# Mutating an antibody Fv against a DUF6894 family protein

Target, a DUF6894 family protein from Methylorubrum populi (possibly a single domain of it): MPRYFFDIHDGISVLDNHGRYLKDICEAKSDAMRIASIYATKPEMIGLSGGAIVINIRSADGSEVATVRLIFTIDDNPLQILP

Starting Fv: VH: QVQLQQSDAELVKPGASVKISCKASGYNFTNHLMHWVKQKPEQGLEWIGYINPADGNAKYNEKFKGKATLTADKSSSTAYMQLNSLTSEDSAVYFCKMSSVAYWGQGTTLTVSS VL: DIVMTQSQKFMSTSLGNRVSVTCKASQNLYFFLAWFQQKPGQSPKTLIYSASRRFSGVPDRFTGSGSGTDFTLTINNVQSEDLAEYFCQQYESTPLTFGGGTKLEIK

Modelled complex:
């Protein structure tokens, strides 16, 4: 099974030195979305009006094969009065 | 406590080369990209590039390709930047920086004088 | 390359006041924007990243706001130690680029 590395970039990069053995790049992209969503739901991120998490997927030969960006906004809406 | 300790100021002649070091402590050196930045008093800050200390791959600002060479030594937790074919335009303060936005080194002043 | 513009080169204020430093980008940054403080003779220090997230150890009187192309650093209750130059930096794409800086004086 191919090995993929998941580097996290939210301004402070965290490089993956361990990697994961996965079936293919589609599975790697799915895992990257999972990792990004975990970071986006951390308490310090929820207090912001928005943010962005970047996962760079590297293959075993060091080549960058995909980038997953999770970008979110939190907008306050006016209070709505319902009938 | 994260610390980036840079080598001392350099005074060099035009045409020479110089190698600036940045020794990291207080974190796992191979877990974060090391960036390099040039600062001139009237021209502000310019990004030079970064090195991935785990695999040695570097990415450069096109403006500094051929001028700068970035390397890293995992065993000493030290990043290096070599500047070649120096001119007066290379006189500046140079910083290393952990990741895109994190901790900065104290700076190394380079003076290129004829 | 993404051009970062800080239209005010100098600003002057009094202790205890509120001051706002602005930064405009030539392209959508989403939230990939940081603010740095640099005192004379010192290296920069990170204040804000991800547009509004305070870096470790930064007092809560420093706040960042904005997204896309327009960003603001607000300093509430200005203290004497806030005398410095303030730079924005984008990290949406390489090359990373910086604003020209805004020098804050306290009078």
């Amino acid at each position: 099974m191919p090995r993929y590395f998941f580097d996290i970039h939210d301004g402070i990069s965290v490089l993956d030195n361990h990697g994961r053995y996965l079936k293919d790049i589609c599975e790697a992209k799915s895992d990257a979305m999972r990792i990004a969503s975990i970071y986006a739901t951390k308490p310090e991120m929820i207090g912001l009006s928005g943010g962005a998490i970047v996962i760079n997927i590297r293959s075993a030969d060091g080549s960058e094969v995909a980038t997953v960006r999770l970008i979110f906004t939190i907008d306050d809406n006016p209070l709505q009065i319902l009938p | 406590q994260v610390q980036l300790q840079q080598s001392d100021a350099e005074l060099v002649k035009p045409g020479a080369s110089v190698k600036i070091s940045c020794k990291a402590s207080g974190y796992n050196f191979t877990n974060h990209l090391m960036h390099w930045v040039k600062q001139k008093p009237e021209q502000g800050l310019e990004w030079i590039g970064y090195i991935n200390p785990a695999d040695g791959n570097a990415k450069y600002n096109e403006k500094f390709k051929g001028k700068a060479t970035l390397t890293a030594d995992k065993s000493s937790s030290t990043a290096y930047m070599q500047l070649n074919s120096l001119t007066s335009e290379d006189s500046a303060v140079y910083f290393c920086k952990m990741s895109s936005v994190a901790y900065w080194g104290q700076g190394t002043t380079l003076t290129v004088s004829s | 390359d993404i051009v970062m513009t800080q239209s005010q080169k100098f600003m002057s204020t009094s202790l205890g006041n509120r001051v706002s430093v602005t930064c405009k980008a030539s392209q959508n940054l989403y939230f990939f924007l940081a603010w740095f403080q640099q005192k004379p003779g010192q290296s920069p220090k990170t204040l804000i990243y991800s547009a509004s997230r305070r870096f470790s150890g930064v007092p809560d009187r420093f706040t960042g706001s904005g997204s896309g192309t327009d960003f603001t650093l607000t300093i509430n209750n200005v203290q004497s130690e806030d005398l410095a130059e303030y730079f924005c930096q984008q990290y949406e794409s390489t090359p990373l680029t910086f604003g020209g800086g805004t020098k804050l004086e306290i009078k």

The site centres on a target loop running from D10 to N17, which the heavy chain (HC) meets through CDR-H1 and CDR-H3, largely by hydrogen bonds. The light chain (LC) reaches the same loop, lays aromatic side chains over strand residues G50, G51, A52, V54, I71 and T73, and forms salt bridges with D10, R69 and the helix residue E44.

All structures and outcomes here are computed, and none is measured in an assay. Antibody residues carry HC or LC and are numbered sequentially along each chain; residues without a chain label belong to the target. Each candidate is compared with the reference, the best design so far, which is initially the starting Fv.

## 1. HC S99→Q

HC S99→Q, in CDR-H3, is predicted to be very harmful. The serine sits against I12 and S13 and hydrogen-bonds to S13, including its backbone. With glutamine, the model cannot place the Fv reliably, so there are no new contacts to read. The longer side chain may not fit so close to the loop. The serine stays.

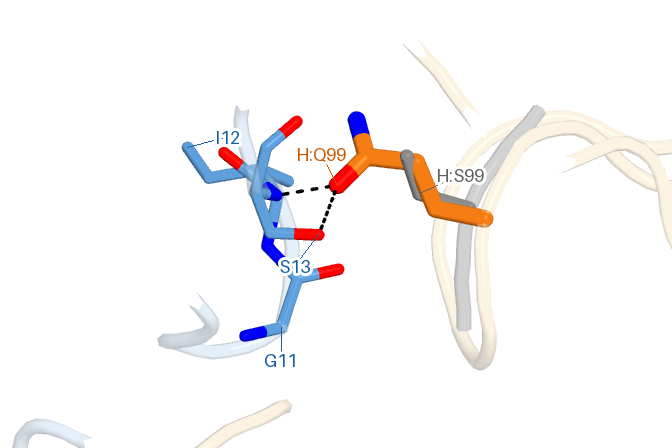
HC S99→Q beside G11, I12 and S13, with the old side chain gray, the new one orange and target residues blue. Only one of the repeated predictions is pictured each time, with dashes for its possible hydrogen bonds; the text follows the consensus of the predictions, so the two can differ.

## 2. LC R53→F

With LC R53→F, the Fv is a far poorer predicted binder. This CDR-L2 arginine forms salt bridges with D10 and E44 and rests against E44, M45 and L48. The candidate has no dependable docked structure. Phenylalanine could offer nonpolar contact but cannot pair with carboxylates, which suggests that the charge matters. The reference is unchanged.

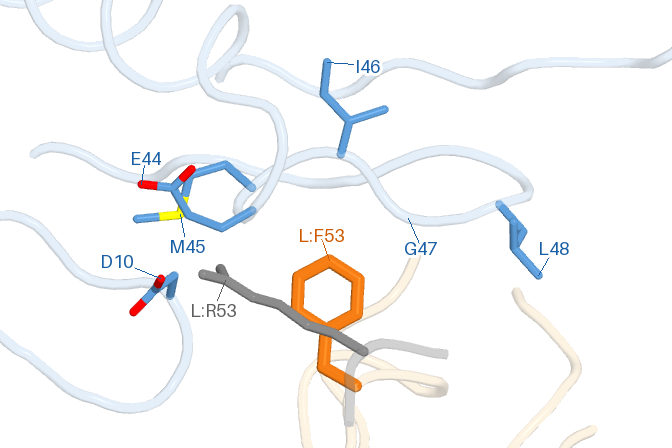
LC R53→F with D10 and the target stretch from E44 to L48.

## 3. HC V101→A

HC V101→A is predicted to be harmless, with no gain either. Like valine, alanine at this CDR-H3 position touches G11 and hydrogen-bonds to it backbone to backbone, an interaction that needs no particular side chain. Elsewhere, the HC L33 backbone loses its hydrogen bond to S13. The mutation is not adopted.

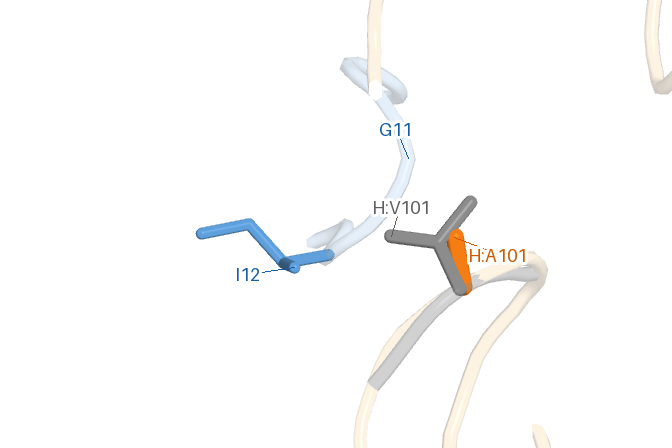
HC V101→A next to G11 and I12.

## 4. HC D55→T

HC D55→T gives a better predicted binder. Both aspartate and threonine at this CDR-H2 position only graze R58. Elsewhere, HC N57 gains a hydrogen bond to the G62 backbone, while LC R53 loses its salt bridge with E44. The benefit may be indirect, through how CDR-H2 settles, since the mutated residue's own contacts do not explain it. This candidate becomes the reference.

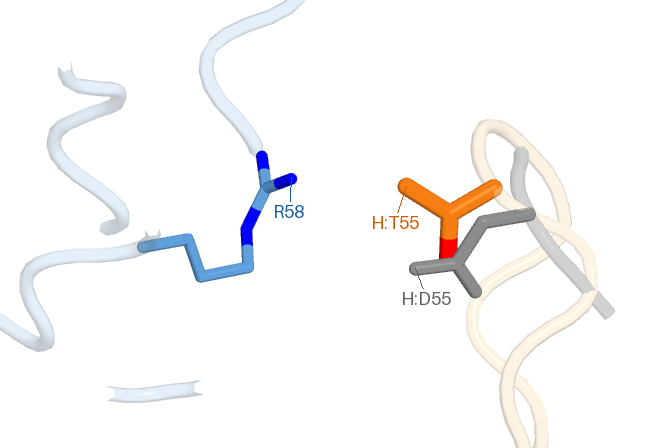
HC D55→T near R58.

## 5. HC V101→A

On the reference carrying HC T55, HC V101→A leaves predicted binding about level. The contact with G11 and the backbone hydrogen bond persist, again suggesting that valine's extra methyl groups add little. Valine is retained.

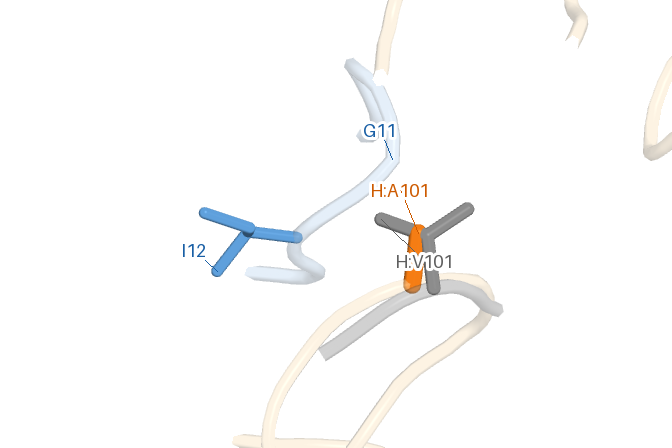
HC V101→A shown with G11 and I12.

## 6. LC Y30→K

LC Y30→K makes the Fv much less likely to bind, by the model. The CDR-L1 tyrosine lies against I71, and with lysine the placement of the Fv becomes uncertain. A flexible, charged chain is probably a poor substitute for a ring over isoleucine, and it may also be repelled by nearby R69. The tyrosine remains.

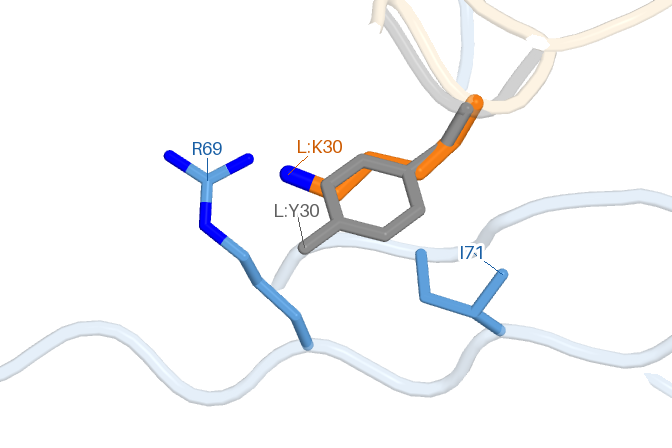
LC Y30→K beside R69 and I71.

## 7. HC L33→F

The HC L33→F candidate is expected to be a weaker binder. In the reference, this CDR-H1 leucine contacts H9, S13 and L15, and its backbone hydrogen-bonds to S13. Phenylalanine keeps all of these, so the contacts do not account for the decline. The rigid ring may simply fit less comfortably. Leucine is kept.

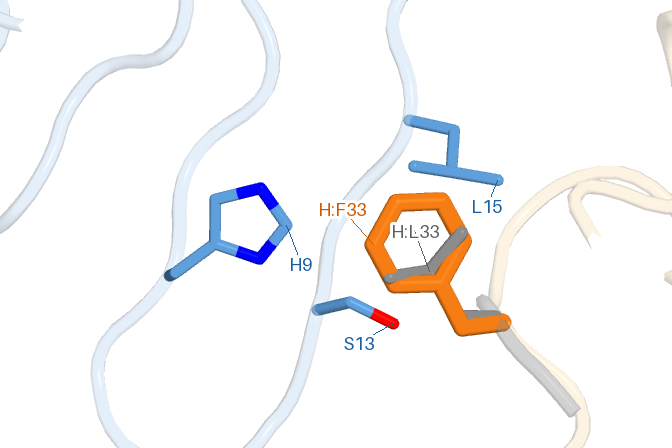
HC L33→F among H9, S13 and L15.

## 8. HC N31→M

HC N31→M makes no clear difference to predicted binding. Methionine preserves this CDR-H1 position's backbone hydrogen bond with L15 but gives up the asparagine's hydrogen bond to N17. That side-chain bond therefore looks dispensable. The reference stands.

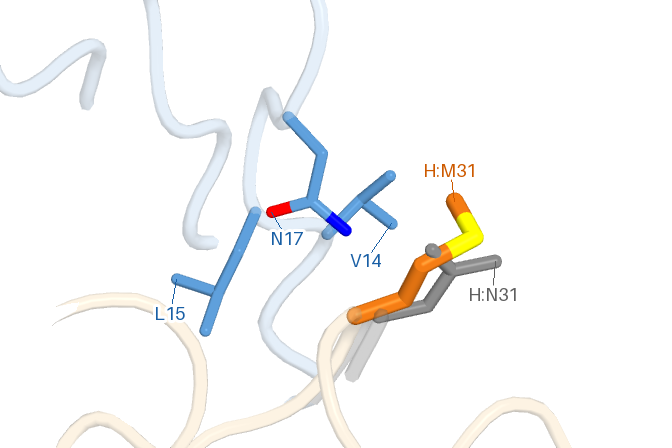
HC N31→M alongside V14, L15 and N17.

## 9. HC A54→G

HC A54→G is predicted to strengthen binding. This CDR-H2 position only brushes N17, before and after. The hydrogen bonds from HC N31 to N17 and from HC N57 to the G62 backbone drop out, so the contacts offer no explanation. Glycine permits backbone angles that alanine disfavors and might ease the CDR-H2 turn. The new reference carries HC G54 and HC T55.

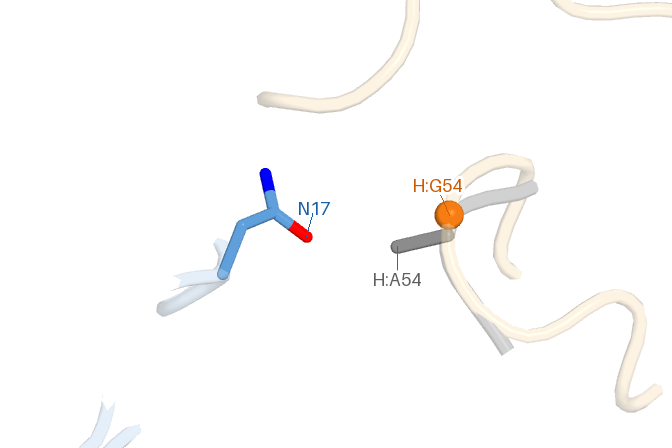
HC A54→G near N17.

## 10. HC-adjacent CDR-L3: LC Y91→L

LC Y91→L yields a poorer predicted binder. The CDR-L3 tyrosine rests on G11, whereas leucine makes no lasting target contact. HC S100 also loses its contact and backbone hydrogen bond with G11, and HC L33 its bond to S13. HC V101 and LC F55 now touch I12, and HC N31 regains its bond to N17, without making up the difference. Glycine exposes flat backbone that suits a ring, so the tyrosine may help seat the loop. It stays in place.

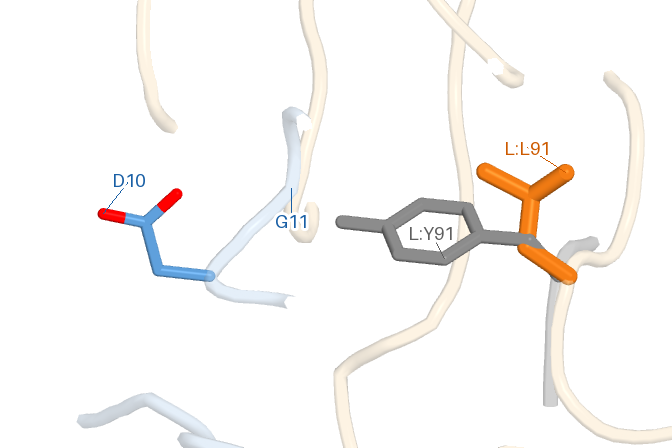
LC Y91→L beside D10 and G11.

## 11. HC H32→Y

HC H32→Y is predicted to weaken binding greatly. The CDR-H1 histidine hydrogen-bonds to the S13 backbone, while tyrosine merely leans on S13. HC L33 loses its contact and bond with S13, and HC S99 loses I12. Gains appear between HC S99 and the G11 backbone, LC F55 and I12, and HC N31 and N17. The larger ring seems to shift the loop while failing to replace the histidine's bond. The candidate is dropped.

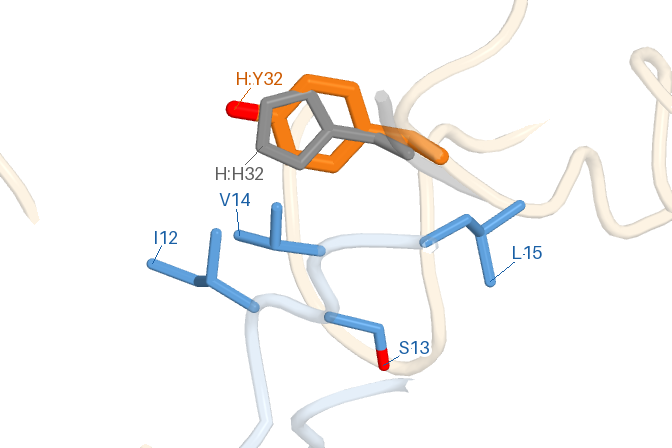
HC H32→Y against I12, S13, V14 and L15.

## 12. LC F31→V

With LC F31→V, the Fv is less likely to bind, by the model. The CDR-L1 phenylalanine spans G50, G51, I71 and T73, whereas valine reaches only G51 and A52. HC N31 again bonds to N17. The glycines leave an open surface that a broad ring can cover, and valine is probably too short to bridge from there to I71 and T73. Phenylalanine is retained.

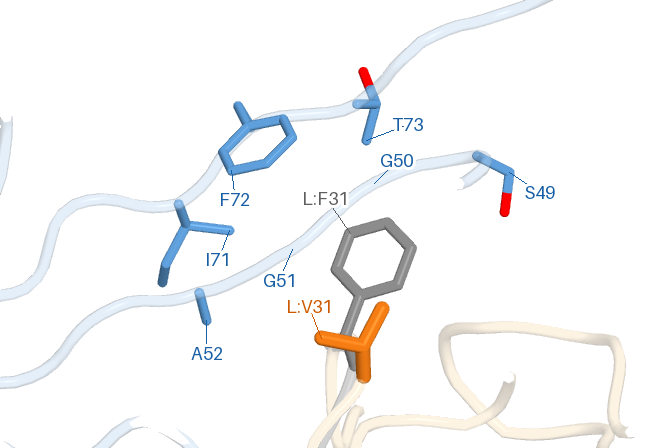
LC F31→V over S49 to A52 and I71 to T73.

## 13. LC Y49→F

LC Y49→F is predicted to be neutral. Either ring at this framework position lies against I12, so the hydroxyl appears unnecessary. Elsewhere, LC F31 loses touch with I71 and HC N31 recovers its bond to N17. The reference keeps tyrosine.

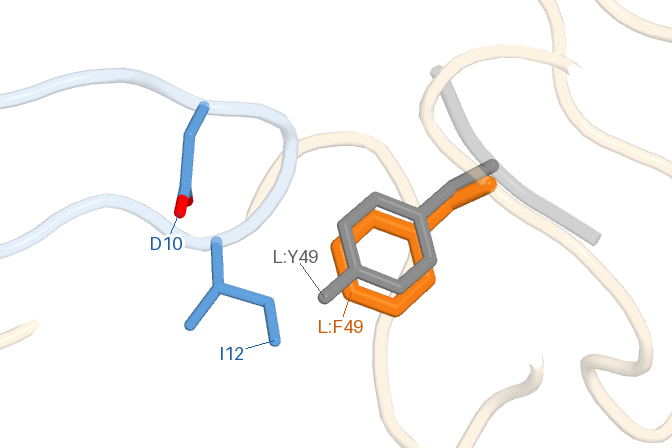
LC Y49→F near D10 and I12.

## 14. HC H32→N

HC H32→N is expected to give a weaker binder, though the drop is smaller than with tyrosine. Asparagine only skims I12, S13 and L15 and misses the histidine's bond to the S13 backbone. HC L33 disengages from S13 and HC S99 loses a hydrogen bond to it, while the bond from HC N31 to N17 returns. Since a larger and a smaller residue both fall short, histidine's particular reach and geometry seem to matter. Histidine stays.

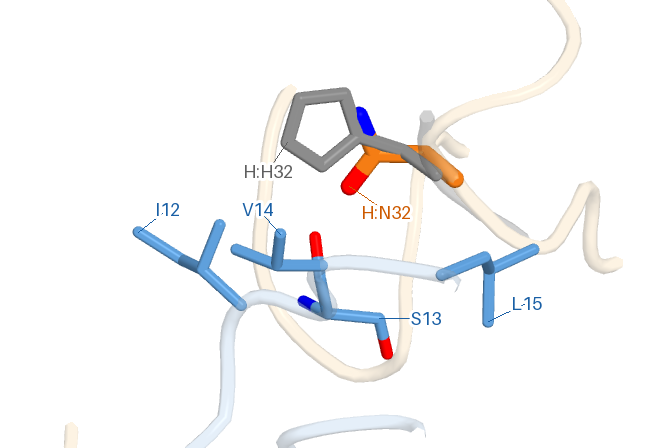
HC H32→N facing I12, S13, V14 and L15.

## 15. HC S99→D

HC S99→D is predicted to be helpful. Aspartate keeps the serine's contacts with I12 and S13 and its hydrogen bonding to S13, backbone included. LC F55 gains contact with I12 and HC N31 bonds to N17, while HC L33 loses its contact and bond with S13. Aspartate is shorter than the glutamine tried earlier, and its carboxylate may accept hydrogen bonds more strongly than serine while still fitting. This candidate becomes the reference.

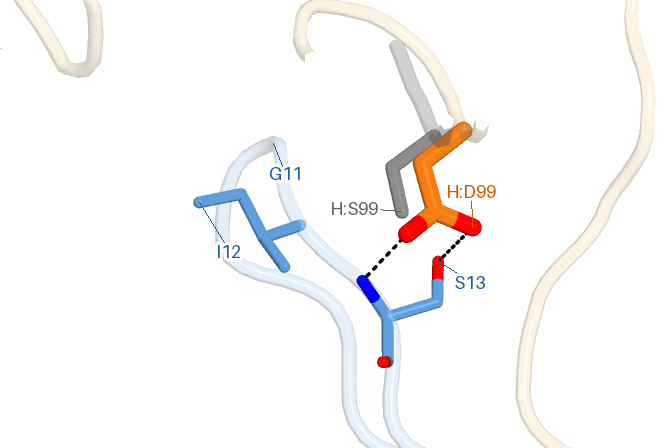
HC S99→D beside G11, I12 and S13.

## The final design

The best design overall carries HC A54→G + HC D55→T + HC S99→D. It is a far better predicted binder than the starting Fv, and its interface is modelled with confidence.

Final Fv: VH: QVQLQQSDAELVKPGASVKISCKASGYNFTNHLMHWVKQKPEQGLEWIGYINPGTGNAKYNEKFKGKATLTADKSSSTAYMQLNSLTSEDSAVYFCKMDSVAYWGQGTTLTVSS VL: DIVMTQSQKFMSTSLGNRVSVTCKASQNLYFFLAWFQQKPGQSPKTLIYSASRRFSGVPDRFTGSGSGTDFTLTINNVQSEDLAEYFCQQYESTPLTFGGGTKLEIK

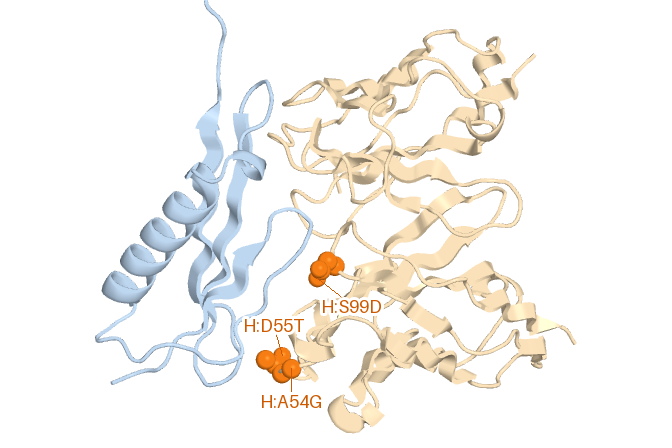
The final complex, with the target pale blue, the Fv pale orange and side chains that differ from the start as orange spheres.

## What this target wants

The predictions favor a close polar fit along G11 to S13: histidine at HC 32 and a short hydrogen-bonding residue at HC 99, with aspartate ahead of serine. Around that core, they favor leucine at HC 33 against L15, and aromatic rings at LC 91 over G11, LC 30 on I71 and LC 31 across G50, G51, I71 and T73. Arginine at LC 53 is favored opposite D10, although its bridge to E44 appears expendable.

At the CDR-H2 edge, HC G54 and HC T55 are favored for reasons the contacts leave open. Methionine at HC 31, alanine at HC 101 and phenylalanine at LC 49 are tolerated, each preserving a backbone bond or ring contact. The predictions argue against extra bulk at HC 32, HC 33 and HC 99, against shortening HC H32, and against removing the charge of LC R53 or the rings of LC Y30, LC F31 and LC Y91.